The target was a galectin from Dasyuridae.

Target sequence: MTQEIFIENMKLPPGSCIKVLGDILPNAKLFRINLGKDELNIGLHFNPRFKPHYPDNVIVCNNSKQGRWCQEIREKNPQFVPGQTISVSFIFDGKQFLVNMPNNNQMTFPNRLNLEEIDFLGIYGDFNVKKVDFE

Starting nanobody (VHH) sequence: QVQLQESGGGLVQPGGSLRLSCAASGSNFKNNIIGWYRQPPGKQREWVATILGQDLEVYADSVKGRFAISRDNAKNTVYLQMNDLKPEDTAVYYCNARRKRRSSWGQGTQVTVSS

The two are predicted to dock like this:
Amino acid sequence: MTQEIFIENMKLPPGSCIKVLGDILPNAKLFRINLGKDELNIGLHFNPRFKPHYPDNVIVCNNSKQGRWCQEIREKNPQFVPGQTISVSFIFDGKQFLVNMPNNNQMTFPNRLNLEEIDFLGIYGDFNVKKVDFE
Amino acid sequence: QVQLQESGGGLVQPGGSLRLSCAASGSNFKNNIIGWYRQPPGKQREWVATILGQDLEVYADSVKGRFAISRDNAKNTVYLQMNDLKPEDTAVYYCNARRKRRSSWGQGTQVTVSS
Repeated sequence: MTQEIFIENMKLPPGSCIKVLGDILPNAKLFRINLGKDELNIGLHFNPRFKPHYPDNVIVCNNSKQGRWCQEIREKNPQFVPGQTISVSFIFDGKQFLVNMPNNNQMTFPNRLNLEEIDFLGIYGDFNVKKVDFE
Repeated sequence: QVQLQESGGGLVQPGGSLRLSCAASGSNFKNNIIGWYRQPPGKQREWVATILGQDLEVYADSVKGRFAISRDNAKNTVYLQMNDLKPEDTAVYYCNARRKRRSSWGQGTQVTVSS
């Protein structure tokens, strides 16, 4: 079952924080949280993937430009566990995305597209959203 | 597939209230993500509020605390209760229904907030 959350034309300036609370499904394969300009121009594709559907538990991050994926960055030991309720926050400062994860874990991803604002939020995959806050 | 009709717009004084309705025709209304958007005069359309999944409500900062989105699945209708209206809320308000990668838009309803 794929849950689809899609908000466009948000016009979130630098300094904005997006907080997402949700449940990772018990047999989760993957989920995706995408932030950017639109579906084809994603500034941050945040894609946790889970065993046994993938060789390792990993967070794959990328951006897309005009519908084409760019260079992946992978985090080896994701803080997310199937069946867990998690909170993750995304802070866009104009130069990068700062991702705050459970247990005070953080990662960053550069603003490769030189976005001036975040207009698009998409949430897909094996993840049931319970709350989305903008700060 | 889903056809949308907005209603409830009008002229209102600052501080006033309006309730917009978005009536949907067609099947599977409850399976759609429903959102309200608005287009102020001379500006791009902007997001206002969305109902997600299990009736989770999400609001743009500019309307948080003043607007309330709700749905009545028995009537296939989504409402936008707008309180404490301000001149900057003047816009054409559109509802949007989305399922997977398909979107449907209504024709819009005008809201004008002025003395």

Every statement about binding here rests on a computed assessment of a predicted structure, and none on a measurement.

The first candidate put T50F+G53Q+R98T into the starting nanobody, the initial parent. In CDR2, T50 had grazed target I7 and G53 had no stable contact, while R98 in CDR3 had packed against target F6 and formed a salt bridge with target E39. Predicted affinity fell sharply, and the changes were dropped. No reliable pose emerged, so the loss could not be traced to any one change.

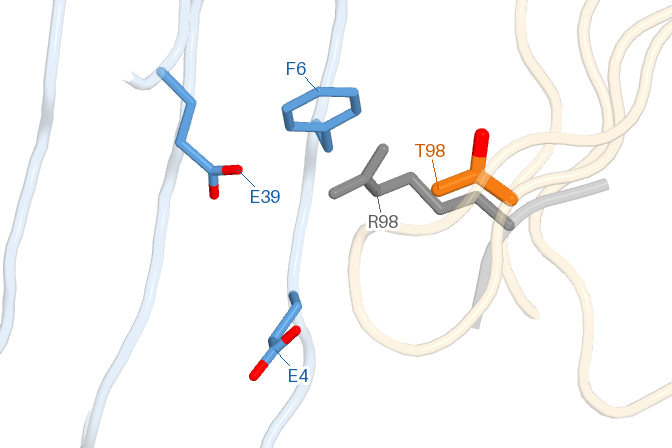
R98T is shown with target E4, F6 and E39, with the old side chain in gray, the new one in orange and target residues in blue. Each close-up shows one of several predicted models, with close polar atoms joined by dashes; the text goes by what most predictions agree on, which may be fewer bonds.

R98Q alone replaced the arginine that had touched target F6 and E39. The result was a predicted loss. Q98 still lay against F6, and binder Y37 picked up target N9, but the salt bridge was gone. This parent probably benefited from a positive charge near the acidic E39.

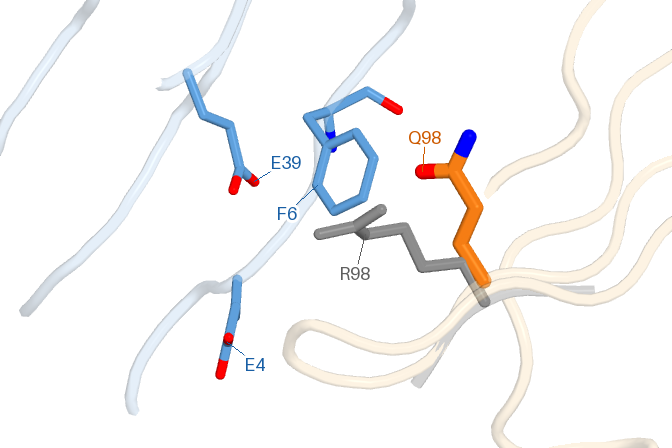
R98Q is shown with target E4, F6 and E39.

I33Y+V58N altered a CDR1 residue that had brushed target I5 and F6 and a CDR2 residue that had rested on target V132 and F134. A large predicted loss followed, with no dependable pose. A polar asparagine may have suited that hydrophobic patch poorly, or the tyrosine may have crowded the target strand.

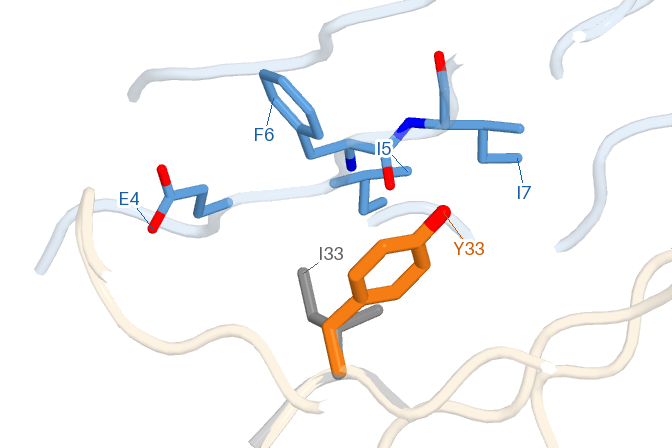
I33Y, laid onto the parent's pose, is shown with target E4, I5, F6 and I7.

Next came L56Y+K100M+R101K. In the parent, CDR2 residue L56 had leaned on target V129, and in CDR3, K100 had no lasting partner while R101 formed a salt bridge with target E39. Predicted affinity fell steeply. The complex could not be modelled with confidence, leaving no contacts to interpret.

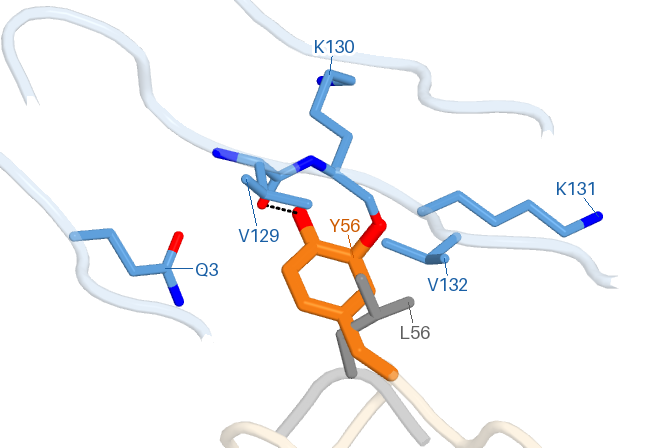
L56Y is shown with target Q3, V129, K130, K131 and V132.

L56Y was then made by itself, replacing the leucine beside target V129. It too gave a large predicted loss and no trustworthy pose, so this change was enough to disrupt the modelled interface. The rigid ring or its polar hydroxyl may have fitted badly against the target's C-terminal strand.

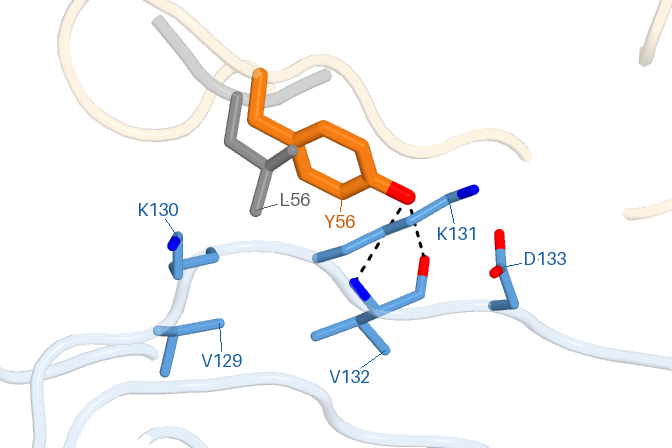
L56Y is shown with target V129, K130, K131, V132 and D133.

T50V+L56F+Y59A changed three CDR2 residues: T50 had lightly met target I7, L56 had contacted target V129, and Y59 had skimmed target F134. Predicted affinity fell. V50 now packed against I7 and F56 spread over target I5, V129, K131 and V132, while A59 held no contact. The wider contacts brought no net benefit and did not explain the loss. That a pose survived with phenylalanine hinted that tyrosine's hydroxyl had been part of the earlier problem, though the accompanying changes blurred the comparison.

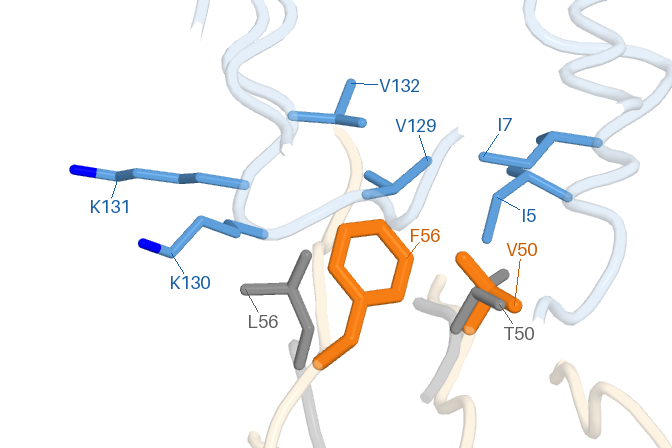
L56F and T50V are shown with target I5, I7, V129, K130, K131 and V132.

In I33W+L52I+R101H, the outgoing I33 had been in slight contact with target I5 and F6, L52 had sat on target I5, and R101 had paired with target E39. This candidate showed a predicted loss. W33 lay on F6, I52 reached target Q3 and I5, and H101 made a hydrogen bond to E39. Binder R98 gained a salt bridge to target E8, while binder Y37 lost its packing there. The bulky tryptophan or the weaker pairing with E39 could have been responsible, but neither was isolated.

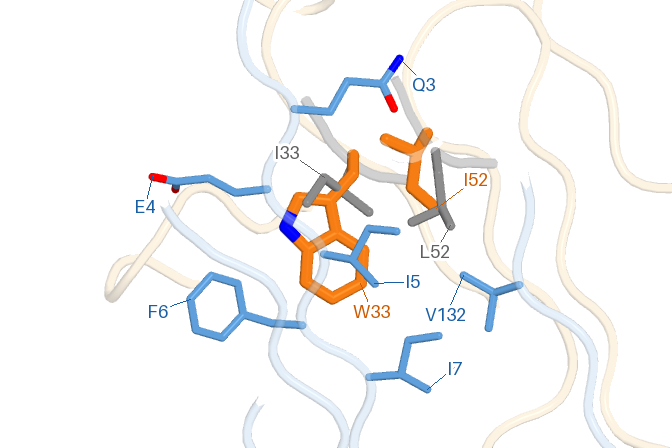
I33W and L52I are shown with target Q3, E4, I5, F6, I7 and V132.

L56M+R98N replaced the leucine on target V129 and the arginine on target F6 and E39. Predicted affinity went down. M56 ran along target V129, K130 and K131, and N98 kept F6 without the salt bridge. Binder L52 gained target Q3, binder V58 lost target V132, and binder R101 settled against target Y124, close to the positively charged target R32. The missing salt bridge, as with R98Q, and repulsion between the arginines were plausible costs.

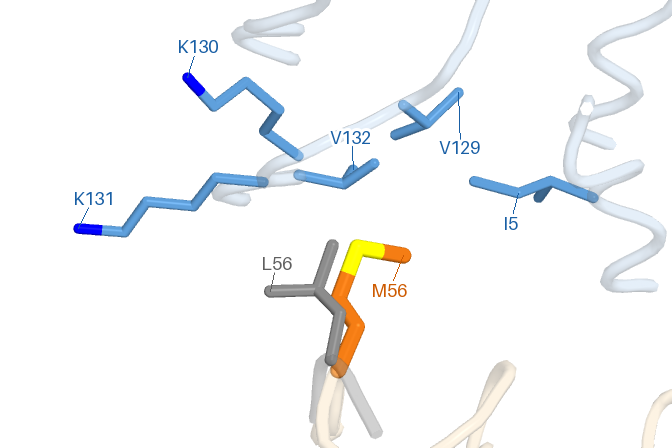
L56M is shown with target I5, V129, K130, K131 and V132.

R98E reversed the charge of the residue that had touched target F6 and paired with target E39. The predicted loss was large, and no pose was convincing. Since neutral glutamine had cost less, the likely reason was repulsion from E39 and perhaps from target E4 and E8.

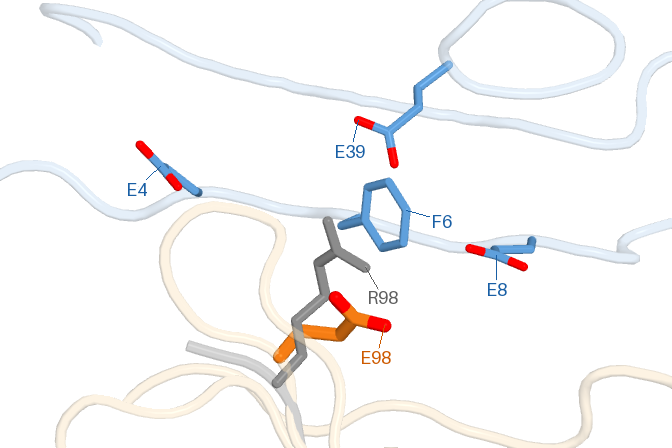
R98E is shown with target E4, F6, E8 and E39.

R98W+K100Q exchanged the same arginine, the partner of target F6 and E39, along with a lysine that had no settled contact. Predicted affinity fell. W98 covered target E4, F6 and Y124, and Q100 just reached E4. The added aromatic packing apparently did not make up for removing positive charge near an acidic surface.

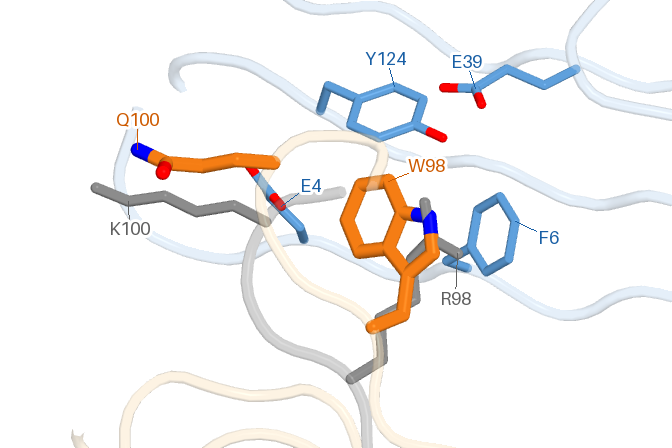
R98W and K100Q are shown with target E4, F6, E39 and Y124.

L52I reshaped the CDR2 side chain that had rested on target I5. Predicted affinity was essentially unchanged, and the starting design remained the parent. I52 kept I5 and added target Q3, suggesting that either aliphatic isomer suited the site. The loss with I33W+L52I+R101H therefore probably came from its other changes.

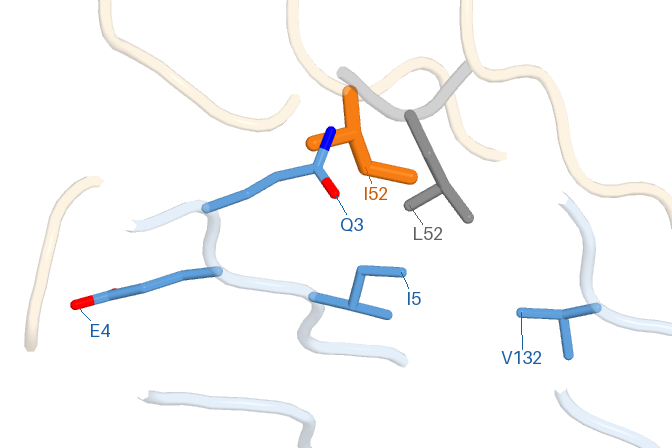
L52I is shown with target Q3, E4, I5 and V132.

L56A+V58L shortened the residue on target V129 and lengthened the one on target V132 and F134. The pair produced a predicted loss. A56 only grazed target K130, and L58 held V132 but not F134. Thinner hydrophobic packing along this strand was the likely cause, with each change's share unknown.

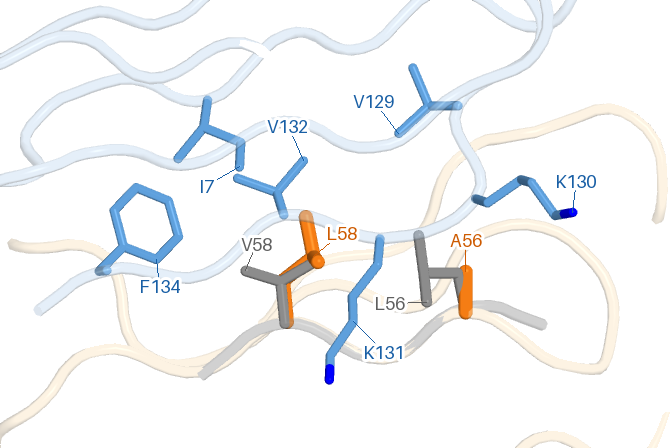
V58L and L56A are shown with target I7, V129, K130, K131, V132 and F134.

V58I added one carbon to the valine lying against target V132 and F134. Predicted affinity rose, and this candidate became the parent. I58 kept both contacts and reached target I7, while binder L52 gained target Q3. Unlike leucine, isoleucine retains valine's branch at the beta carbon, which probably preserved the fit while filling more space between the target's strands.

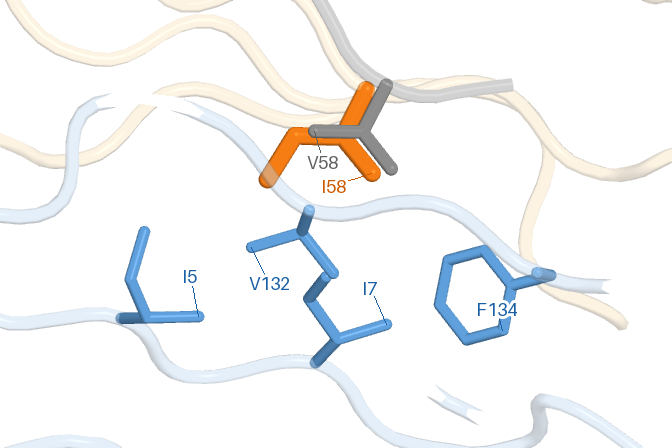
V58I is shown with target I5, I7, V132 and F134.

I33L+Q54D was made on that parent, in which I33 had packed against target E4 and I5, and Q54 in CDR2 had no persistent contact. It brought a predicted gain, and both changes were carried forward. L33 lay on target I5 and F6, and D54 still had no steady partner. Binder E46 gained target K11, while binder T50 lost target I7. Leucine may have matched the hydrophobic strand better, but an indirect effect of D54 could not be excluded.

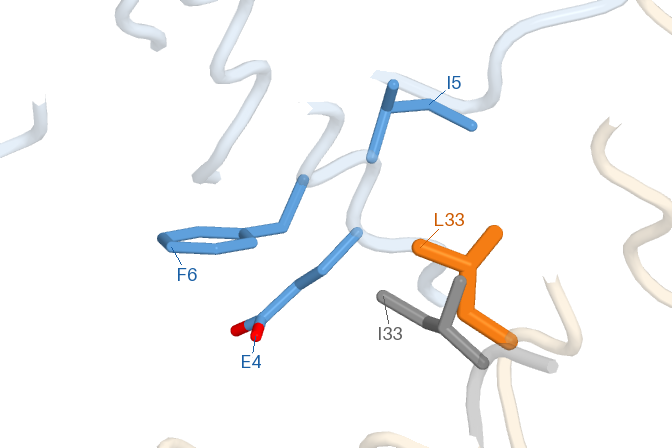
I33L is shown with target E4, I5 and F6.

R98Y+R101G+S103K changed CDR3. In the current parent, R98 had touched target F6 but no longer paired with target E39, and neither R101 nor S103 had a stable contact. Predicted affinity rose, and all three changes were kept. Y98 packed against target E4 and F6 and hydrogen-bonded to E4, which G101 brushed. K103 lay on F6 and formed salt bridges with target E8 and E39, and binder T50 regained target I7. The lysine may have supplied the charge that earlier replacements of R98 had removed, freeing that position for an aromatic ring, although no change was tested separately.

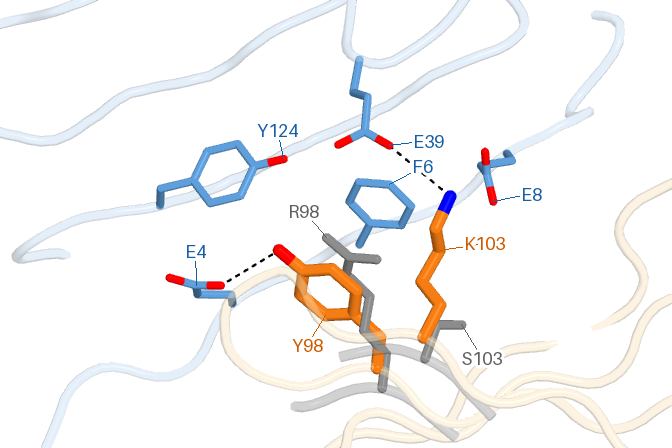
R98Y and S103K are shown with target E4, F6, E8, E39 and Y124.

The best design overall was I33L+Q54D+V58I+R98Y+R101G+S103K, a large predicted gain over the start with a confidently modelled interface.

Final sequence: QVQLQESGGGLVQPGGSLRLSCAASGSNFKNNLIGWYRQPPGKQREWVATILGDDLEIYADSVKGRFAISRDNAKNTVYLQMNDLKPEDTAVYYCNAYRKGRKSWGQGTQVTVSS

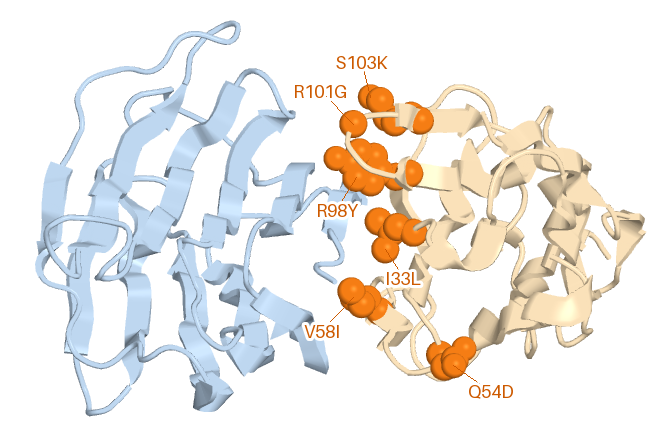
The whole final complex is shown with the target in pale blue, the binder in pale orange and the side chains that differ from the start as orange spheres.

The predictions favored a binder that covered the target's N- and C-terminal strands with hydrophobic side chains. Framework residues, never varied, formed the base: W47 packed against target I7, M10 and F134 and made a backbone hydrogen bond with target N9, Y37 engaged target E8, and E46 met target K11. Around them, medium-sized aliphatic residues fared best, with L33 on target I5 and F6, leucine or isoleucine at 52 near target Q3, L56 on target V129 and K131, and beta-branched I58 on target V132 and F134. The small T50 sat against target I7.

In CDR3, the predictions favored packing on target F6 together with a positive charge near target E8 and E39, best supplied by Y98 with K103. They disfavored tyrosine at 56, glutamate at 98, and removing the salt bridge from 98 to target E39 without a replacement. On weaker evidence from combined changes, they also argued against large aromatics at 33 or 50, alanine at 56, and asparagine or leucine at 58.